Nanobody binding to a Paenibacillus GNAT family acetyltransferase

The site on this Paenibacillus acetyltransferase posed a problem of mixed chemistry. Its helices, strands and loops set greasy side chains among charged ones, and any polar group that a binder covers must give up its water.

Target sequence: MNDQLVLSNPSIELKDSYLSFYQEWKQSGEDMVPWVIEKDPENFEDMITWLNNNKQGMNTNGFVANSTYWLVANQIVVGAVNIRHELTDKLFHSGGHIGYGIRPSERWKGYAKELLRLALLKSKRLGILKVLF

Starting nanobody: QVQLQESGGGLVQAGGSLRLSCAASGTLSLIIAMGWYRQAPGKERELVASILIGGITIYADSVKGRFTISRDNAKNTVYLQMNSLKPEDTAVYYCAVLVGRGRSPDGTKTYWGQGTQVTVSS

In silico complex, binder last:
């Protein structure tokens, strides 16, 4: 596996690649994972603002603060991860601290393992690893 | 689907050592992290140590330099070497394993052991 995988903050610089990623998920008919990628990116800046508000715990409709990152391989968005900053009773019994997914066409390249490794490092920087479980 | 077998707890004098083991078995897709939590009477459960995919370790400040976490990937077993034990380390110690479940919605799950008692006497 080439080692040019990074977790990126959602950004306008990745717009065209993210739209391709989003359309692939939509066309696949699979559940879109993590749930945040269901957010319609038609107004891309509104989507970015919404994701940033989630990170700050704003406008979450009672959901916990959560951070979203995109997995980028060679300038291409290949996956996404959503890290919940705390574990409520509902999350404990459902999706846990981390939701993640790899776009259908980029699976079976070891990207999920690397995505999760990078997500745990981000969780450490957010200070949530001590409550991850 | 995942079972955790904990061992190694017991009674020890202050300054002594114990080694905890936790073997994970069952339907294991991808182990993201393995670790140890503890809960003393009247307190909340707290992280003691965790070992992440890729070998990165994390320790609570109260145990740094005294406890060492390690993992045997072939046996899916995590170990906690506890040295220089203090009465305040007295607690039930729980093994925890975080597993990725592929592409399922929000695809991680935590499995917990039943806990093992560690008692450190003065």
């Amino acid at each position: 596996m080439n080692d040019q995988l990074v977790l990126s903050n959602p950004s306008i610089e990745l717009k065209d690649s993210y739209l391709s990623f989003y359309q692939e998920w939509k066309q696949s008919g699979e559940d879109m994972v993590p749930w945040v990628i269901e957010k319609d990116p038609e107004n891309f800046e509104d989507m970015i603002t919404w994701l940033n508000n989630n990170k700050q715990g704003m406008n979450t409709n009672g959901f916990v603060a959560n951070s979203t990152y995109w997995l980028v391989a060679n300038q291409i968005v290949v996956g996404a991860v959503n890290i919940r900053h705390e574990l409520t009773d509902k999350l404990f019994h459902s999706g846990g601290h981390i939701g993640y997914g790899i776009r259908p066409s980029e699976r079976w390249k070891g990207y999920a393992k690397e995505l999760l490794r990078l997500a745990l490092l981000k969780s450490k920087r957010l200070g949530i690893l001590k409550v991850l479980f | 689907q995942v079972q955790l077998q904990e061992s190694g707890g017991g009674l020890v004098q202050a300054g002594g050592s114990l080694r905890l083991s936790c073997a994970a078995s069952g339907t294991l897709s991808l182990i993201i992290a393995m670790g140890w939590y503890r809960q003393a009477p009247g307190k909340e459960r707290e992280l003691v140590a965790s070992i992440l995919i890729g070998g990165i370790t994390i320790y609570a400040d109260s145990v740094k330099g005294r406890f060492t976490i390690s993992r045997d990937n072939a046996k899916n077993t995590v170990y906690l070497q506890m040295n220089s034990l203090k009465p305040e380390d007295t607690a039930v110690y729980y093994c925890a394993v975080l597993v990725g479940r592929g592409r399922s919605p929000d695809g991680t799950k935590t499995y917990w052991g039943q806990g093992t008692q560690v008692t450190v006497s003065s």

Structures were modeled, and every statement about binding is a prediction drawn from those models, not a measurement. Residues are numbered sequentially along each chain, without an antibody scheme. Each variant made one substitution in the template, the best nanobody so far.

The starting nanobody had no reliable pose, so its residues had no assignable contacts. The first variant put arginine in place of Gly54 in CDR2. It was predicted to bind more weakly than the template, and its pose remained uncertain.

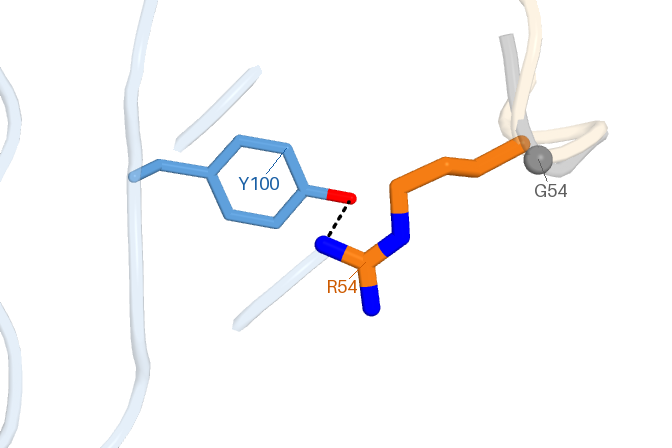
Arginine in place of Gly54 near target Tyr100, with the old side chain gray, the new one orange and target residues blue. Dashes in these pictures mark polar contacts in a single prediction; the text counts only contacts that most of the models share.

Aspartate in place of Ile32, in CDR1, weakened predicted binding. No dependable pose emerged to show why.

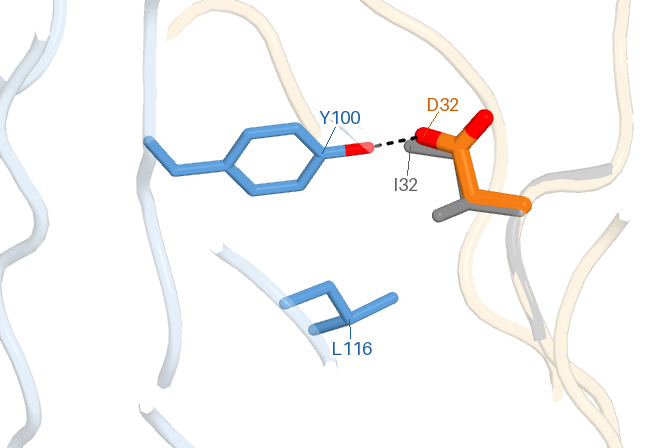
Aspartate in place of Ile32, with target Tyr100 and Leu116.

Swapping in aspartate for the neighboring Ala33 was expected to give a weaker binder. The pose was still unresolved, though burying a carboxylate is generally costly.

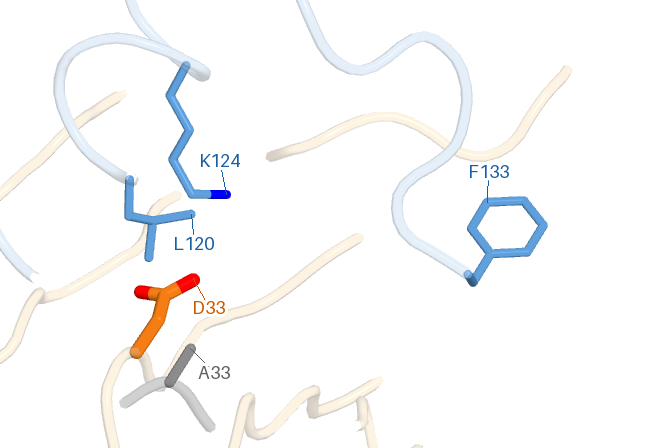
Aspartate in place of Ala33, with target Leu120, Lys124 and Phe133.

In CDR3, phenylalanine was evaluated in place of Gly102. This variant was predicted to bind about as strongly as the template, and the ring did not settle the pose.

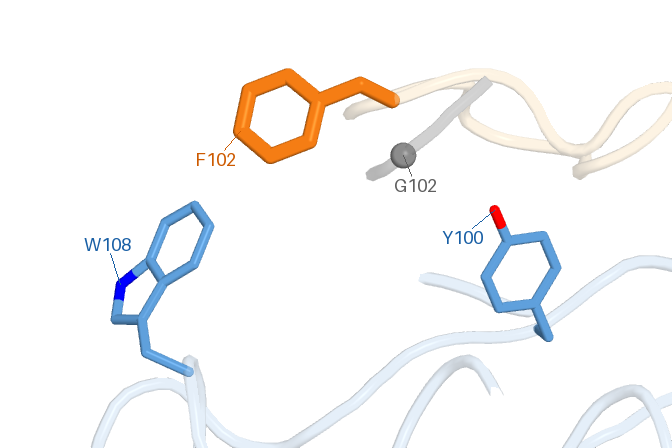
Phenylalanine in place of Gly102, with target Tyr100 and Trp108.

Phenylalanine in place of Gly100, in the same loop, weakened modeled binding. There were no trustworthy contacts to explain it.

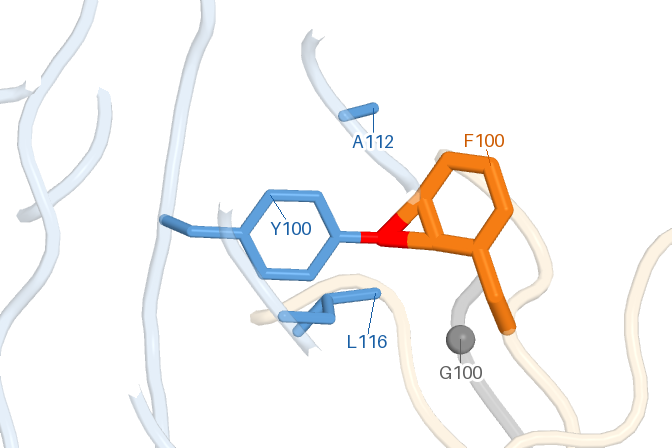
Phenylalanine in place of Gly100, with target Tyr100, Ala112 and Leu116.

Swapping in leucine for Pro105, further along CDR3, was expected to leave a roughly equal binder. Its placement stayed uncertain.

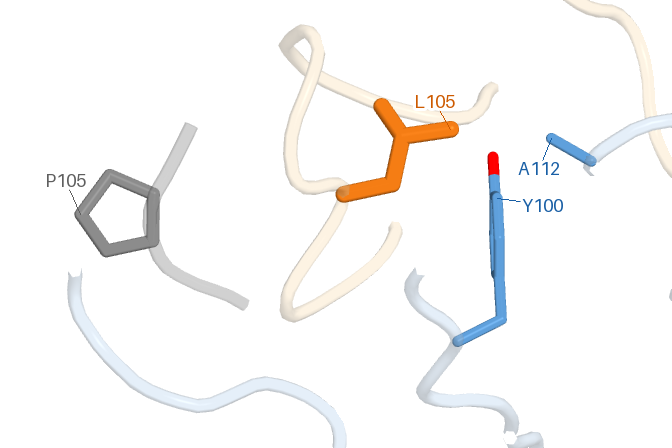
Leucine in place of Pro105, with target Tyr100 and Ala112.

Arginine was evaluated in place of Ile32. Predicted binding was weaker than the template's, again without a firm pose. Both charges had now lost ground here, suggesting a preference for a nonpolar side chain.

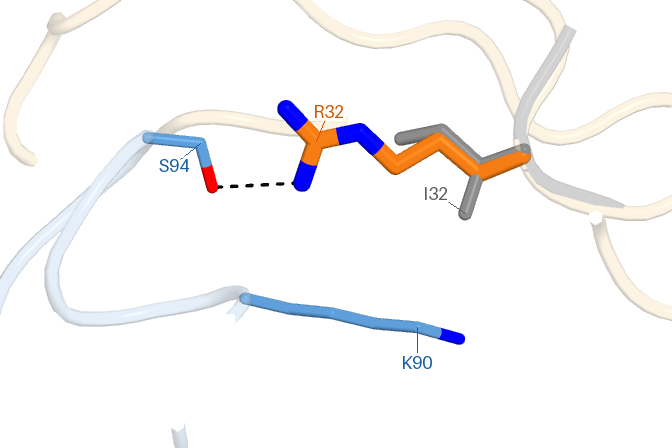
Arginine in place of Ile32, with target Lys90 and Ser94.

Alanine in place of Pro105 left predicted binding about unchanged. The nanobody still lacked a definite position on the target.

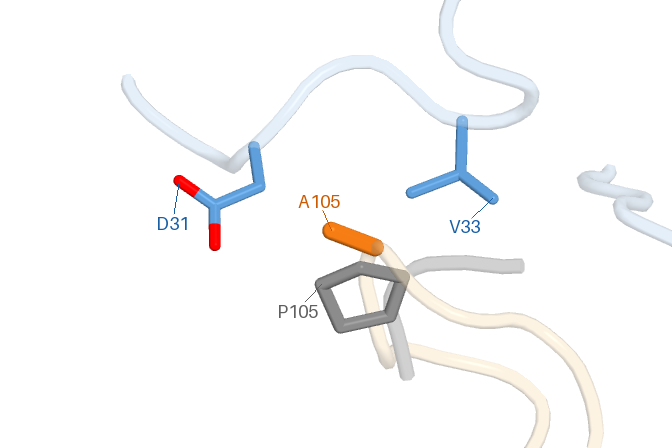
Alanine in place of Pro105, with target Asp31 and Val33.

Swapping in serine for Pro105 was expected to give a far stronger binder, and this variant became the template. A credible pose appeared, with Ser105 lying against target Tyr100 and joined to it by a hydrogen bond between backbones. Proline lacks a backbone NH, but leucine and alanine had restored that group without benefit, so serine's small, polar side chain probably mattered too.

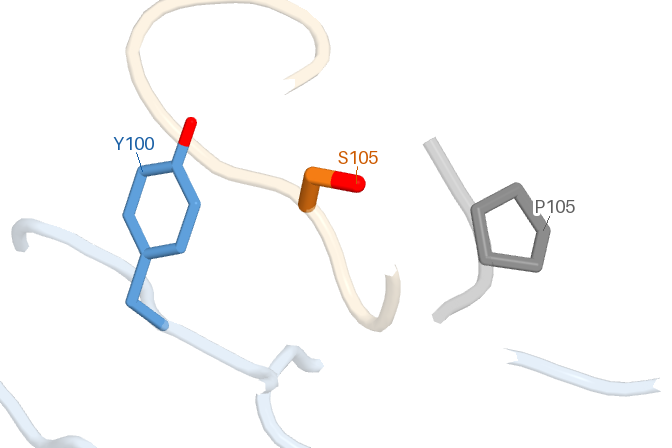
Serine in place of Pro105, with target Tyr100.

Threonine was evaluated in place of Ile53, a CDR2 residue resting on target Lys113, Leu116 and Arg117. This variant was predicted to bind more weakly. Threonine only grazed Lys113 and Arg117, and the nanobody lost its contacts with target Lys124 while gaining others on Leu120 and Ser94. Isoleucine probably better suited the leucine and the hydrocarbon stems of the basic residues.

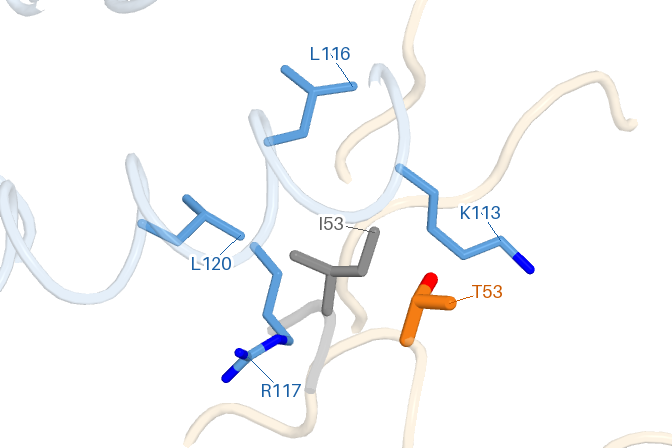
Threonine in place of Ile53, with target Lys113, Leu116, Arg117 and Leu120.

Tryptophan in place of Gly54, which just brushed target Arg117, greatly weakened predicted binding. The pose became unreliable again. Together with the arginine result, this suggested little room here, or a loop shape that needed glycine.

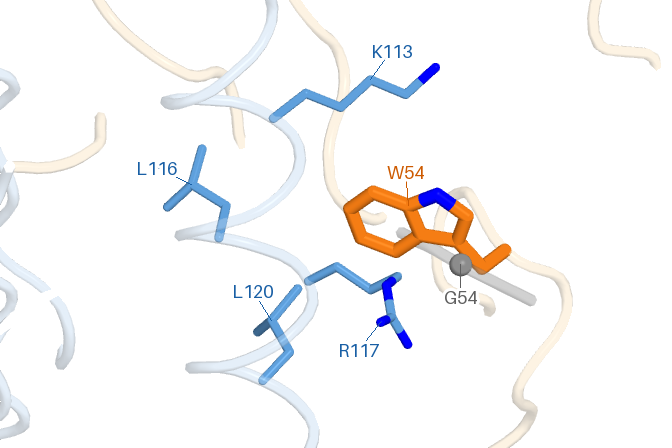
Tryptophan in place of Gly54, with target Lys113, Leu116, Arg117 and Leu120.

Swapping in isoleucine for Thr57, whose backbone hydrogen-bonded to target Lys124, was expected to give a weaker binder. Ile57 kept no lasting contact. In CDR3, Ser104 lost a hydrogen bond to target Ile102, while Thr108 gained one to target Ile98. Isoleucine has the same backbone groups as threonine, so the loss at Lys124 probably reflected a shift of CDR2.

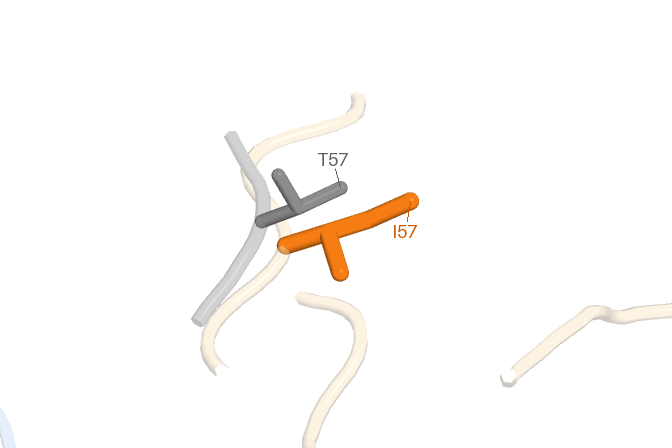
Isoleucine in place of Thr57, with no target residue near enough to draw.

Tyrosine was evaluated in place of Arg103, which lay against target Trp108 but close to the positive charge of target Arg107. This variant was predicted to bind more strongly and became the template. Tyr103 packed against both residues and formed a hydrogen bond between its backbone and that of target Ile102. The neutral ring probably relieved repulsion while preserving the packing. Elsewhere, framework Tyr37 gained a hydrogen bond to the backbone of target Phe133, and Ile56 and Ile58 reached target Leu120 and Leu129, respectively. Some contacts lapsed, including that of Leu30 with target Leu116.

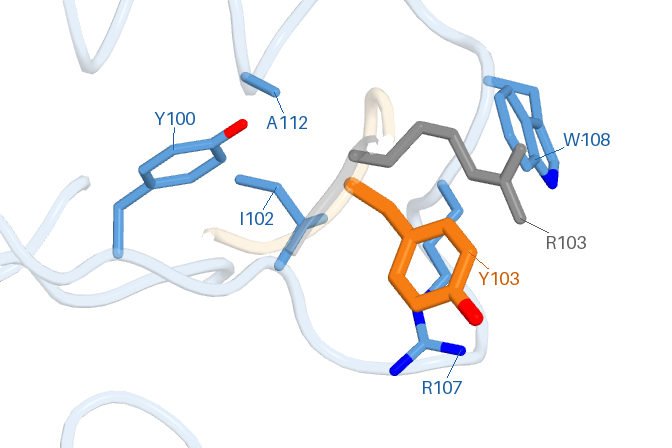
Tyrosine in place of Arg103, with target Ile102, Arg107 and Trp108.

Glycine in place of Ser104, whose backbone hydrogen-bonded to target Tyr100, left modeled binding about the same, and serine stayed. Gly104 only skimmed target Val33, Tyr100 and Gly101, and Ser105 lost much of its hold on that strand. New contacts, including a hydrogen bond between the nanobody's Arg101 backbone and target Tyr100, may have compensated.

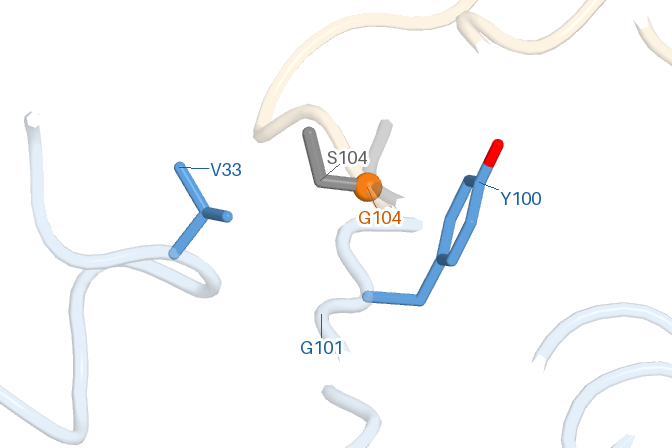
Glycine in place of Ser104, with target Val33, Tyr100 and Gly101.

Swapping in isoleucine for Leu30, a CDR1 residue resting on target Lys113, was expected to leave a comparable binder, and leucine was retained. Ile30 touched target Ala112 and Leu116 as well as Lys113. The wider contact brought no clear gain, suggesting that either branched hydrocarbon sufficed.

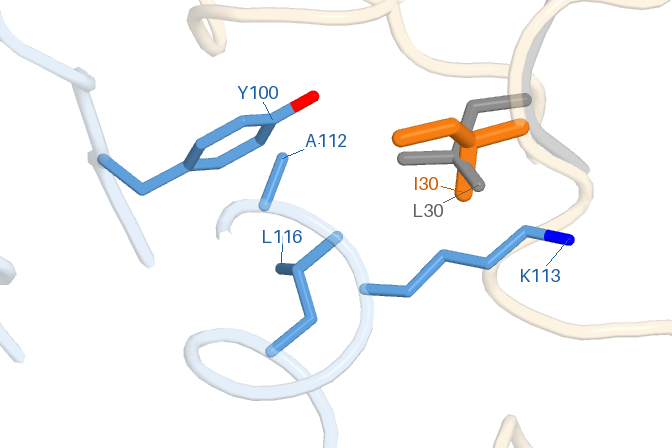
Isoleucine in place of Leu30, with target Ala112, Lys113 and Leu116.

Proline was evaluated in place of Gly102, which made only glancing contact with target Tyr100 and Ala112. This variant was predicted to bind more strongly and became the template. Pro102 packed against target Trp108, and the backbone of the nanobody's Arg101 gained a hydrogen bond to target Tyr100. Proline sits well on aromatic rings and may also have stiffened CDR3 in a useful shape. Phenylalanine had made little difference here, although in a template without a settled pose.

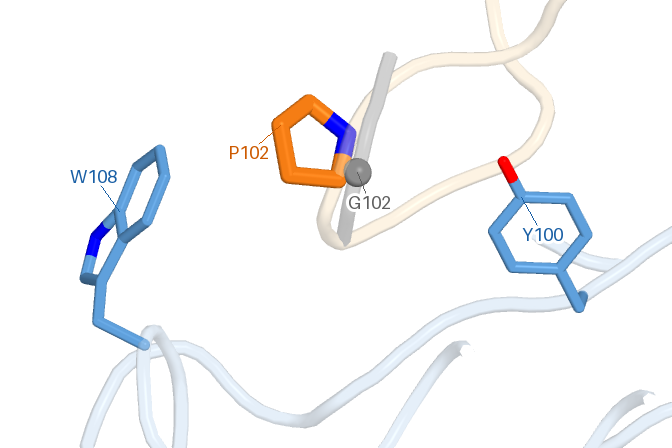
Proline in place of Gly102, with target Tyr100 and Trp108.

Glycine in place of Leu52, which sat against target Leu120 and Leu132, weakened predicted binding. Gly52 retained only a faint contact with Leu120, and Ser104 and Ser105 lost hydrogen bonds to target Tyr100. New contacts, including a salt bridge from the nanobody's Asp106 to target Arg84, apparently could not offset these losses and the hollow left in the nonpolar patch.

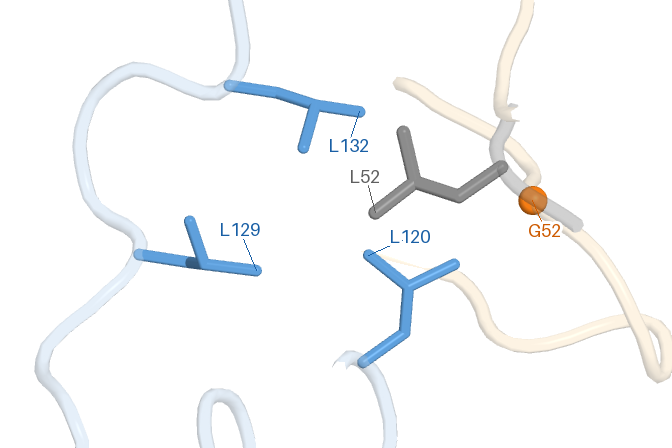
Glycine in place of Leu52, with target Leu120, Leu129 and Leu132.

Swapping in serine for Leu30, still resting on target Lys113, was expected to give a far weaker binder. Ser30 made no persistent contact, and in CDR2, Ile53 left target Arg117 while Thr57 lost its hydrogen bond to Lys124. Since isoleucine had been tolerated, nonpolar bulk here probably helped seat the nanobody along the helix.

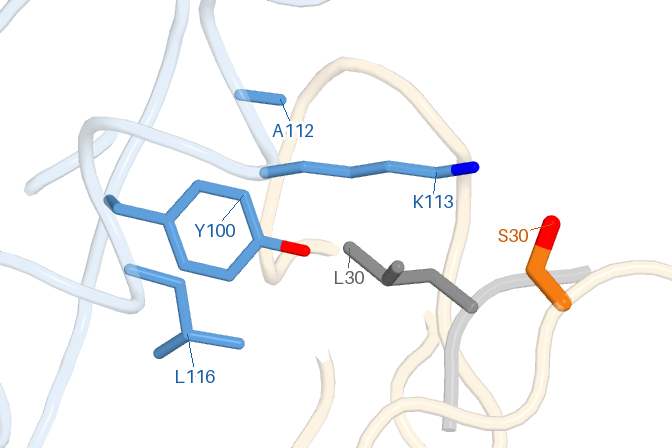
Serine in place of Leu30, with target Ala112, Lys113 and Leu116.

The best design overall carried proline in place of Gly102, tyrosine in place of Arg103 and serine in place of Pro105. It was predicted to bind far more strongly than the starting nanobody, with moderate confidence in the modeled interface.

Final nanobody: QVQLQESGGGLVQAGGSLRLSCAASGTLSLIIAMGWYRQAPGKERELVASILIGGITIYADSVKGRFTISRDNAKNTVYLQMNSLKPEDTAVYYCAVLVGRPYSSDGTKTYWGQGTQVTVSS

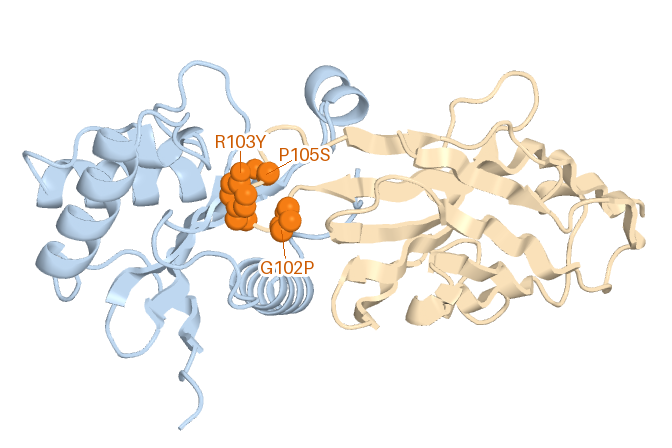
The final complex, with the target pale blue, the nanobody pale orange and the substituted side chains as orange spheres.

The predictions favored a CDR3 that hydrogen-bonded along the target strand at Tyr100 and Ile102. They preferred serine at nanobody position 105, proline at 102 against target Trp108, and a neutral aromatic at 103 beside target Arg107. Along the target helix from Lys113 to Lys124, they favored branched nonpolar side chains at nanobody positions 30, 32, 52 and 53, with glycine kept at 54 and threonine at 57. Target Phe133 was covered by the nanobody's Ala33, Tyr37, Ala96, Leu98 and Thr110, of which only Ala33 was varied.

The predictions disfavored shrinking the nanobody's side chains at 30, 52 or 53, adding bulk at 54, and placing a positive charge beside target Arg107. They also disfavored either charge at 32, aspartate at 33 and phenylalanine at 100, though those results came from uncertain poses.